Designing a nanobody against a DUF1508 domain-containing protein

The target is a DUF1508 domain-containing protein from Pseudomonadaceae.

Target sequence: MSGWFELKKSSSGTWRVRLKTAEATLLDKGQFDDRAAAEASIALFRENCVHPERYVRRIDSSGKNYFKLRSANRDIITKSHLYDSEPTLDKAIETIMRVGTTQLIKEA

Starting nanobody, numbered sequentially along the chain: QVQLQESGGGLVQAGGSLRLSCAASGRLSGVNLLGWFRQAPGTEREFVAAISLKGGRTYYADSVKGRFTISIDKAKNTVYLQMNSLKPEDTAVYYCAAIGILSTGNVYLYWGQGTQVTVSS

Predicted structure:
């Protein structure tokens, strides 16, 4: 399985980053004010996503599962999509840990 | 706060090499990565390379991978960019950057003043 980051400038001028595979969008983070901030966010994500202890699992008010990815200093880098079950969240984390260091960036 | 001082820019012929240095001083406690961006006239600053302060992992833009090497001397808080096989399209002002994250999750960068690299054909 391979993954890539998609880097896109919106019509409003803000930038968005997605982590994708052929099967899924695993992360979707917007509205960066400039390209440099968006690209820095990719580098920060690559640095942190390989550390299983940096994924903090949570349950929202509707009972859906998600994670927060944290830096070594415990600052929140991003939050995941909502997942229907703990096993599906765990699978997403495993996939992200495998593909999240991809060097591929596609500009859309 | 963080002070970044670049050096090593200049004029070089295509195929040549340059080594950029960036001395970082001041408060680095919130900084995750040190790195380089570049800006040609009429463009946005674009990512070139970064290195992790803790793990030493390196990250490169596709356009420079295999030609540029980033490294760090932690004792001096100095990051280096070795640029080989330079092409005219590498011509830009190169900025050192310190990359951090706020408790809110917002990414921010501290910038150096920039150093000009000009690659002639």
């Amino acid at each position: 399985m391979s993954g890539w980051f998609e880097l896109k400038k919106s019509s409003s001028g803000t930038w968005r980053v997605r982590l994708k595979t052929a099967e899924a969008t695993l992360l979707d983070k917007g509205q960066f004010d400039d390209r440099a901030a968006a690209e820095a966010s990719i580098a920060l994500f690559r640095e942190n996503c390989v550390h299983p202890e940096r994924y903090v699992r949570r349950i929202d008010s509707s009972g859906k599962n998600y994670f927060k990815l944290r830096s070594a200093n415990r600052d929140i880098i991003t939050k995941s999509h909502l997942y229907d079950s703990e096993p599906t969240l765990d699978k997403a984390i495993e996939t992200i840990m495998r593909v999240g260091t991809t060097q591929l960036i596609k500009e859309a | 706060q963080v002070q970044l001082q670049e050096s090593g820019g200049g004029l070089v012929q295509a195929g040549g090499s340059l080594r950029l240095s960036c001395a970082a001083s001041g408060r680095l406690s919130g900084v995750n990565l040190l790195g380089w961006f570049r800006q040609a006239p009429g463009t946005e600053r674009e990512f070139v390379a970064a290195i992790s302060l803790k793990g030493g992992r390196t990250y490169y833009a596709d356009s420079v991978k295999g030609r540029f090497t980033i490294s760090i001397d932690k004792a001096k808080n100095t990051v280096y960019l070795q640029m080989n096989s330079l092409k005219p399209e590498d011509t830009a002002v190169y900025y050192c950057a310190a990359i951090g994250i706020l408790s809110t999750g917002n990414v921010y960068l501290y910038w150096g003043q920039g150093t000009q690299v000009t690659v002639s054909s």

All structures and binding outcomes here are computed predictions, with no affinity measurements behind them.

The first mutant, Ile99Leu in the nanobody's CDR3, is predicted to bind worse than the starting design, our initial reference. Both side chains rest against Ala40 and Leu44 on the target's helix, so the contacts alone do not explain the drop. Leucine is similarly hydrophobic but branches farther from the backbone, and may fit this spot less snugly.

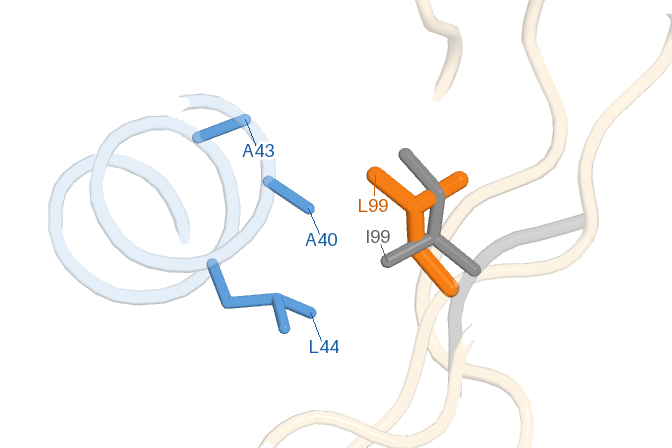
Ile99Leu beside target Ala40, Ala43 and Leu44, with the old side chain in gray, the new one in orange and target residues in blue. Here and below, any dashes link polar atoms that lie close in one sampled model; only those that persist from model to model count as bonds in the text.

Leu109Tyr, also in CDR3, underperforms in silico by a wide margin. The leucine lies over target Ala37 and Ala40, whereas the tyrosine mutant cannot be placed on the target with confidence. Alanines let a partner come very close to a helix, and there may be no room for a large ring with a polar tip.

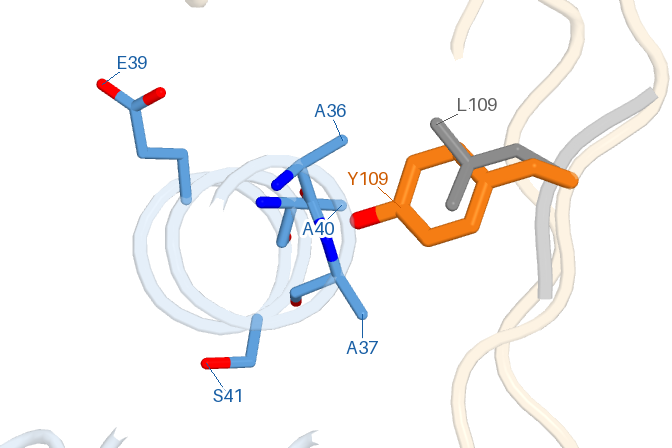
Leu109Tyr laid onto the earlier design's pose, with target Ala36, Ala37, Glu39, Ala40 and Ser41.

With Ser103Lys in CDR3, the nanobody is predicted to bind better. Serine only grazes Asp75 in a target loop, while the longer, positively charged lysine forms a salt bridge with it. That pairing plausibly accounts for the gain, which comes even though binder Gly105 loses its backbone hydrogen bond to target Lys29. This mutant becomes the reference.

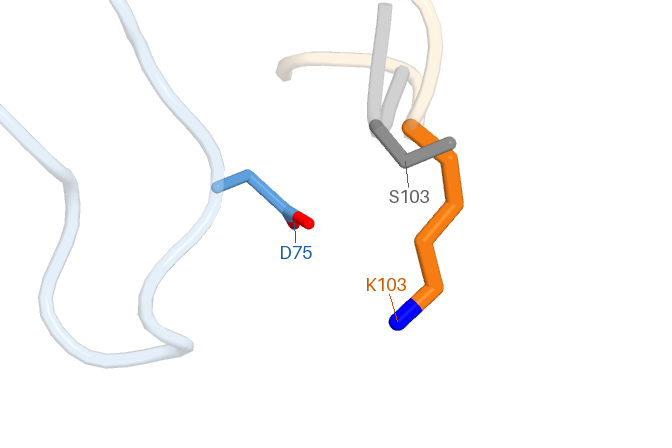
Ser103Lys and target Asp75.

The CDR2 substitution Tyr59Glu is predicted to bind worse than this reference. Tyrosine leans against target Arg46 and Glu47 and hydrogen bonds to the latter. Glutamate touches target Ala43 and makes a salt bridge with Arg46, but gives up the contact with Glu47. The new charge pair probably cannot make up for losing the ring and its hydrogen bond, especially with another acid nearby.

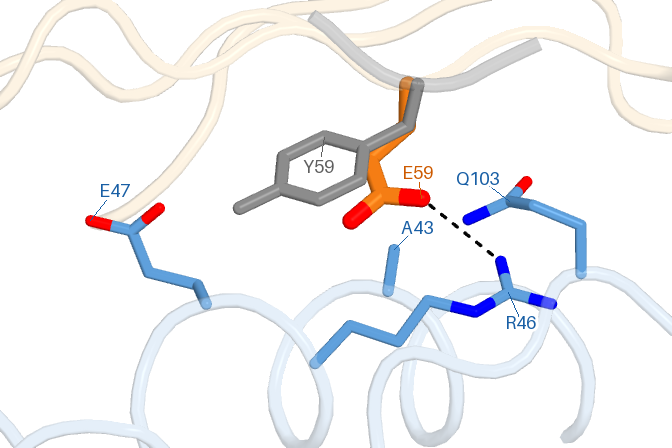
Tyr59Glu among target Ala43, Arg46, Glu47 and Gln103.

Leu109Arg in CDR3 is predicted to bind far worse. In the current reference the leucine covers target Ala36 and Ala40, but arginine finds no lasting contact with the target. Alanine methyl groups offer nothing to satisfy a charge. Together with the tyrosine result, this suggests that the position needs a nonpolar side chain of moderate size.

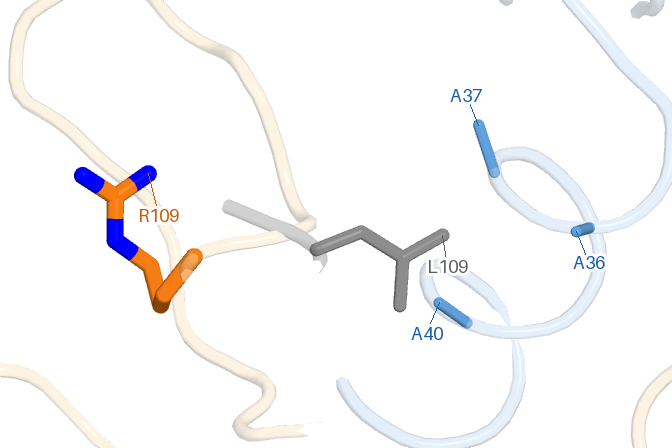
Leu109Arg near target Ala36, Ala37 and Ala40.

Gly55Ser in CDR2 leaves predicted binding about the same. Glycine has no stable contact here, while serine adds a hydrogen bond to target Glu47, and binder Gly105 regains its bond to target Lys29. An exposed hydrogen bond often gains little because it replaces one to water, which may be the case here. The reference keeps its glycine.

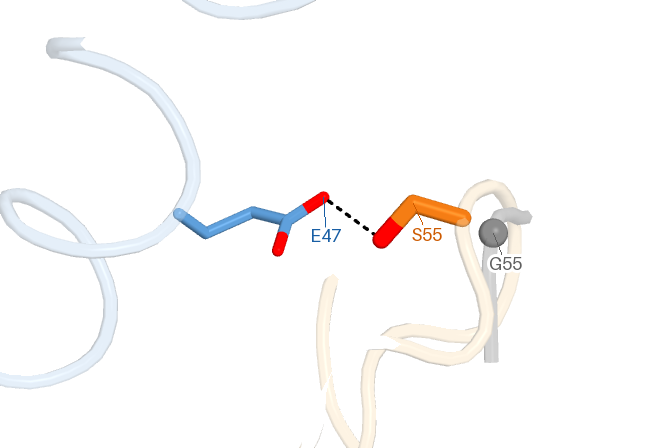
Gly55Ser and target Glu47.

In silico, the CDR3 mutant Ile101Val performs on a par with the reference. Valine sits against target Asp75 and Ile77 just as isoleucine does, so the extra carbon of isoleucine seems dispensable. With no advantage to the swap, isoleucine stays.

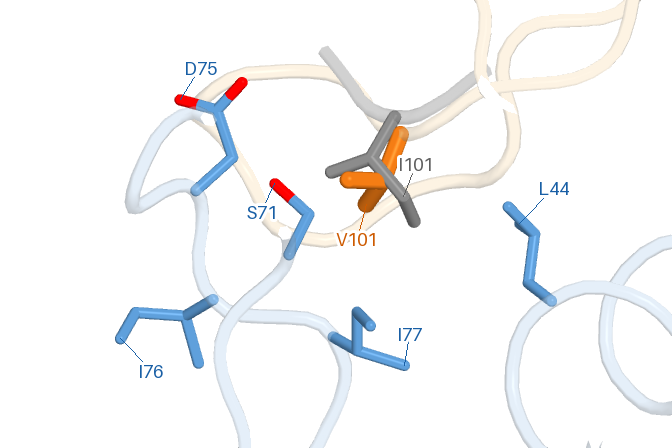
Ile101Val with target Leu44, Ser71, Asp75, Ile76 and Ile77.

Tyr59His in CDR2 also makes no real difference to predicted binding. Histidine reproduces the tyrosine's contacts, lying against target Arg46 and Glu47 and hydrogen bonding to Glu47. A flat ring carrying a hydrogen bond donor appears to be what suits this site. Elsewhere, binder Gly105 recovers its bond to target Lys29, while framework Glu44 lets go of target Lys9 and Trp15. Tyrosine is retained.

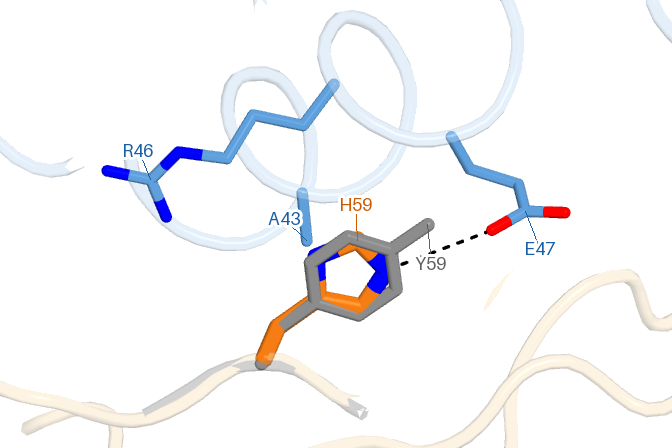
Tyr59His beside target Ala43, Arg46 and Glu47.

The CDR3 mutant Ile99Glu underperforms severely in silico. Where isoleucine nestles against target Ala40 and Leu44, glutamate leaves the complex without a reliable binding orientation. The likely reason is that a carboxylate would have to shed its water to sit on this nonpolar patch, with no compensating partner.

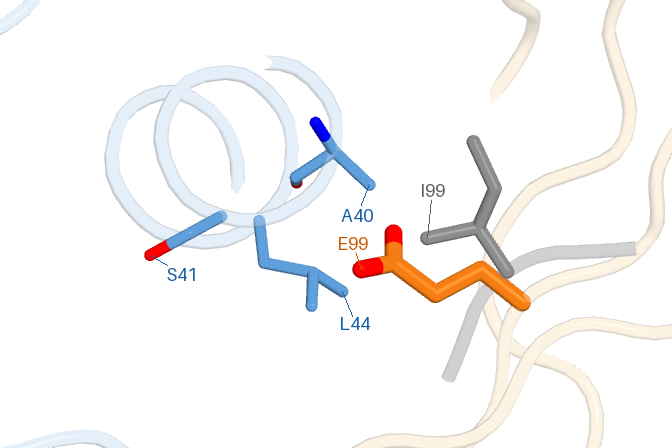
Ile99Glu laid onto the earlier design's pose, with target Ala40, Ser41 and Leu44.

Tyr59Lys in CDR2 is predicted to bind much worse. The tyrosine's contacts with target Arg46 and Glu47 give way to a complex too uncertain to interpret. Lysine might seem a natural partner for Glu47, but it would also bring a positive charge close to Arg46. Since both charged replacements lose ground while histidine holds level, the ring probably matters more than charge pairing.

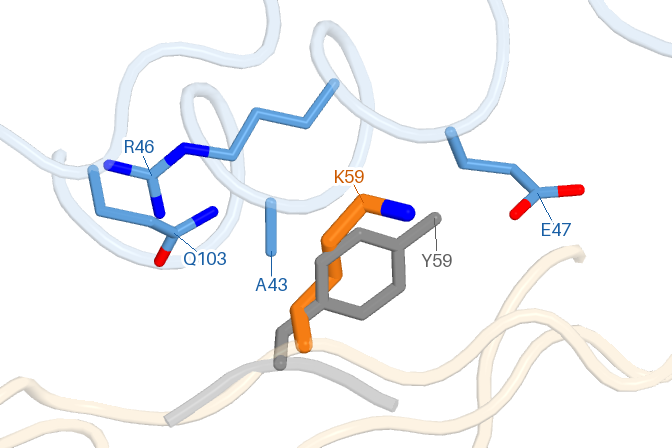
Tyr59Lys among target Ala43, Arg46, Glu47 and Gln103.

Lys54Ser, another CDR2 substitution, outperforms the reference in silico. The lysine has no persistent contact with the target, while serine hydrogen bonds to target Glu47. Binder Gly105 also regains its bond to target Lys29, and framework Glu44 loses target Lys9 and Trp15. The benefit could come from the new bond or simply from removing a long, charged side chain that has no partner. The reference now carries Ser103Lys+Lys54Ser.

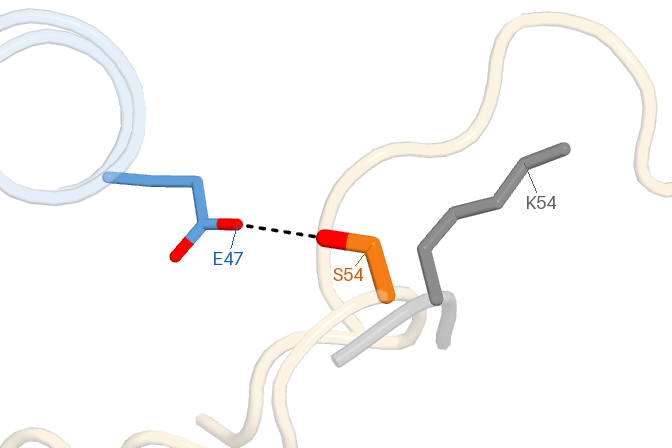
Lys54Ser and target Glu47.

On this new background, Ile101Val again leaves predicted binding essentially unchanged. Either CDR3 side chain meets target Asp75 and Ile77, which supports the idea that this site tolerates a slightly smaller hydrophobic residue. The reference is unchanged.

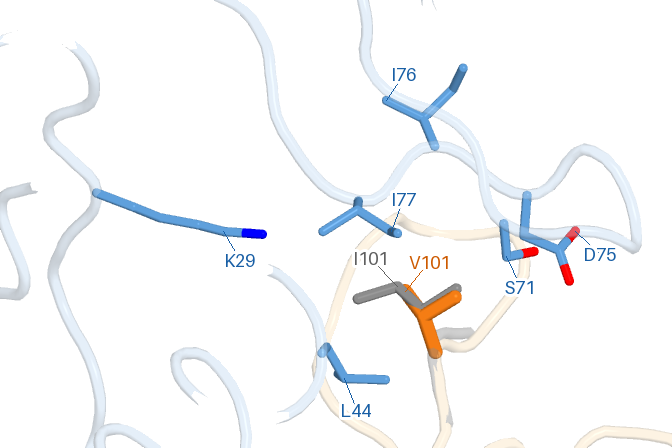
Ile101Val with target Lys29, Leu44, Ser71, Asp75, Ile76 and Ile77.

The same shortening nearby in CDR3, Ile99Val, is predicted to bind worse. Valine still reaches target Ala40 and Leu44, but presumably fills the space between them less completely. Framework Glu44 recovers its salt bridge to target Lys9 and loses a hydrogen bond to the backbone of target Arg35. With leucine, valine and glutamate all falling short, position 99 seems to need the shape of isoleucine as well as its hydrophobicity.

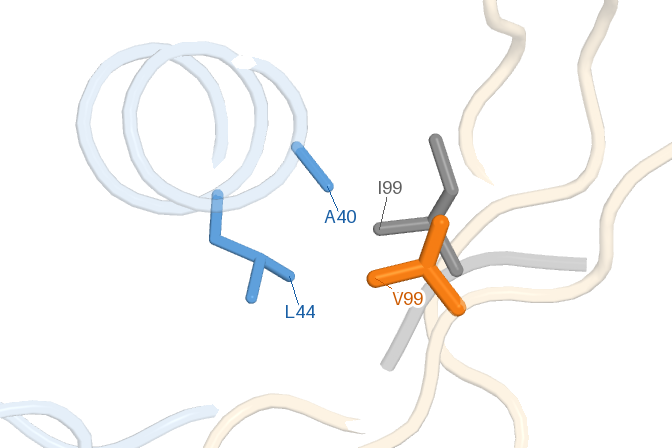
Ile99Val beside target Ala40 and Leu44.

Ser54Val in CDR2 comes out about level with the reference in silico. Valine cannot make serine's hydrogen bond to target Glu47 and has no consistent target contact of its own. That bond therefore seems to be worth little, and the earlier gain at this position more likely came from removing lysine. Serine stays in place.

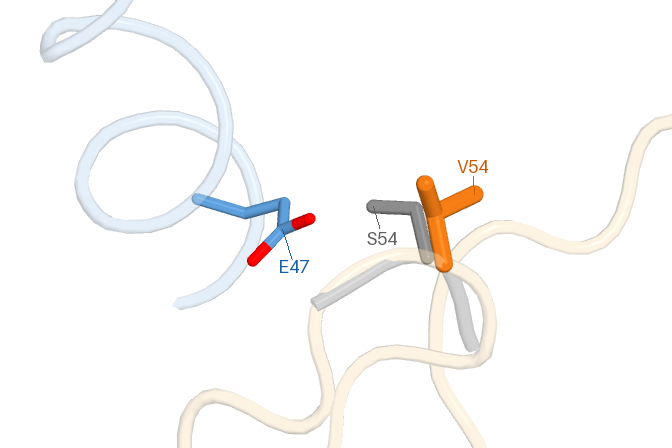
Ser54Val and target Glu47.

For Leu33Tyr in CDR1, the prediction is worse binding. Leucine spans target Ala43, Leu44 and Glu47, whereas tyrosine keeps only Leu44 and the nanobody shifts on the target. Binder Ser52 trades its hydrogen bond with target Glu47 for one with Asp75, which binder Ser54 now also reaches, and binder Asn32 comes away from target Leu44. The ring is probably too bulky for the original fit against the helix.

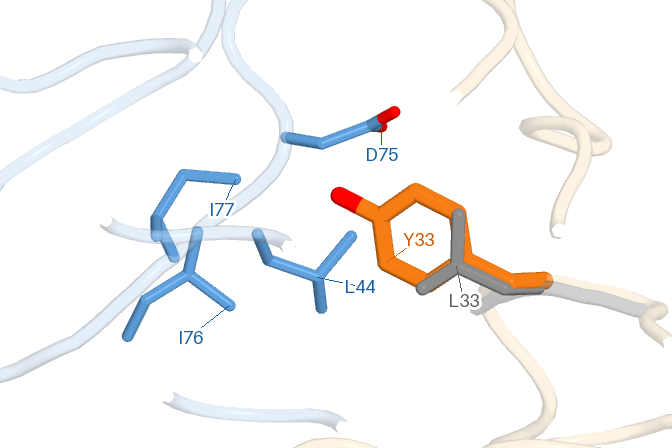
Leu33Tyr with the old binder laid onto the new pose, showing target Leu44, Asp75, Ile76 and Ile77.

Asn32Asp in CDR1 is predicted to bind better. Aspartate preserves the asparagine's contact with target Leu44 and adds a hydrogen bond to target Asn48, although framework Glu44 loses its bond to the backbone of target Arg35. The two side chains are nearly the same size, so the gain plausibly comes from placing a stronger hydrogen bond acceptor next to Asn48 without crowding the site. This substitution is kept.

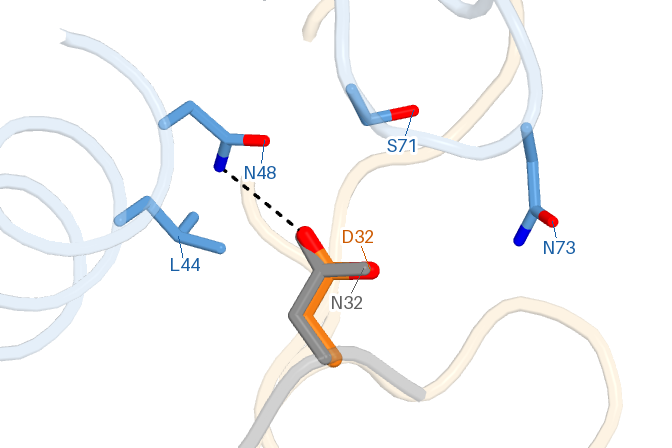
Asn32Asp near target Leu44, Asn48, Ser71 and Asn73.

The best design overall is Ser103Lys+Lys54Ser+Asn32Asp. It is predicted to bind far better than the starting nanobody, and its interface is modelled with confidence.

Final sequence: QVQLQESGGGLVQAGGSLRLSCAASGRLSGVDLLGWFRQAPGTEREFVAAISLSGGRTYYADSVKGRFTISIDKAKNTVYLQMNSLKPEDTAVYYCAAIGILKTGNVYLYWGQGTQVTVSS

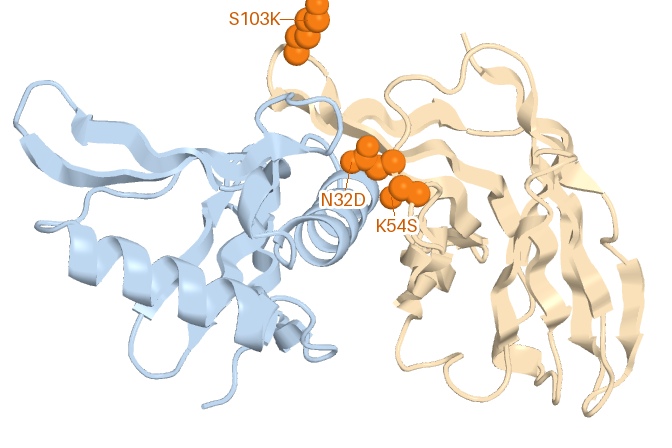
The whole final complex, with the target in pale blue, the binder in pale orange and side chains that differ from the start as orange spheres.

The predictions favor a binder that covers the nonpolar face of the target helix, formed by Ala36, Ala40, Ala43 and Leu44, with closely fitting aliphatic side chains. Binder Ile99, Leu109 and Leu33 do this, and every replacement tried at those positions lowers predicted binding. Binder Val107 and framework Phe37, Phe47 and Trp111 also contact the helix, though they are untested. Beside it, at target Asp75 and Ile77, binder position 101 accepts either isoleucine or valine.

Around that core, the predictions favor a ring that can hydrogen bond at binder position 59, either tyrosine or histidine, facing target Arg46 and Glu47. They also favor aspartate at 32 for target Asn48, a small uncharged residue at 54, and lysine at 103 near target Asp75. The lysine's salt bridge is not among the contacts of the final model, so that explanation remains tentative.

The changes to avoid, by these predictions, are charge at binder positions 59, 99 and 109, a bulky ring at 33 or 109, and even conservative reshaping of Ile99. Extra hydrogen bonds to target Glu47 from positions 54 and 55 appear to add little, and none of the gains comes from altering the close fit of Leu33, Ile99 and Leu109 against the helix.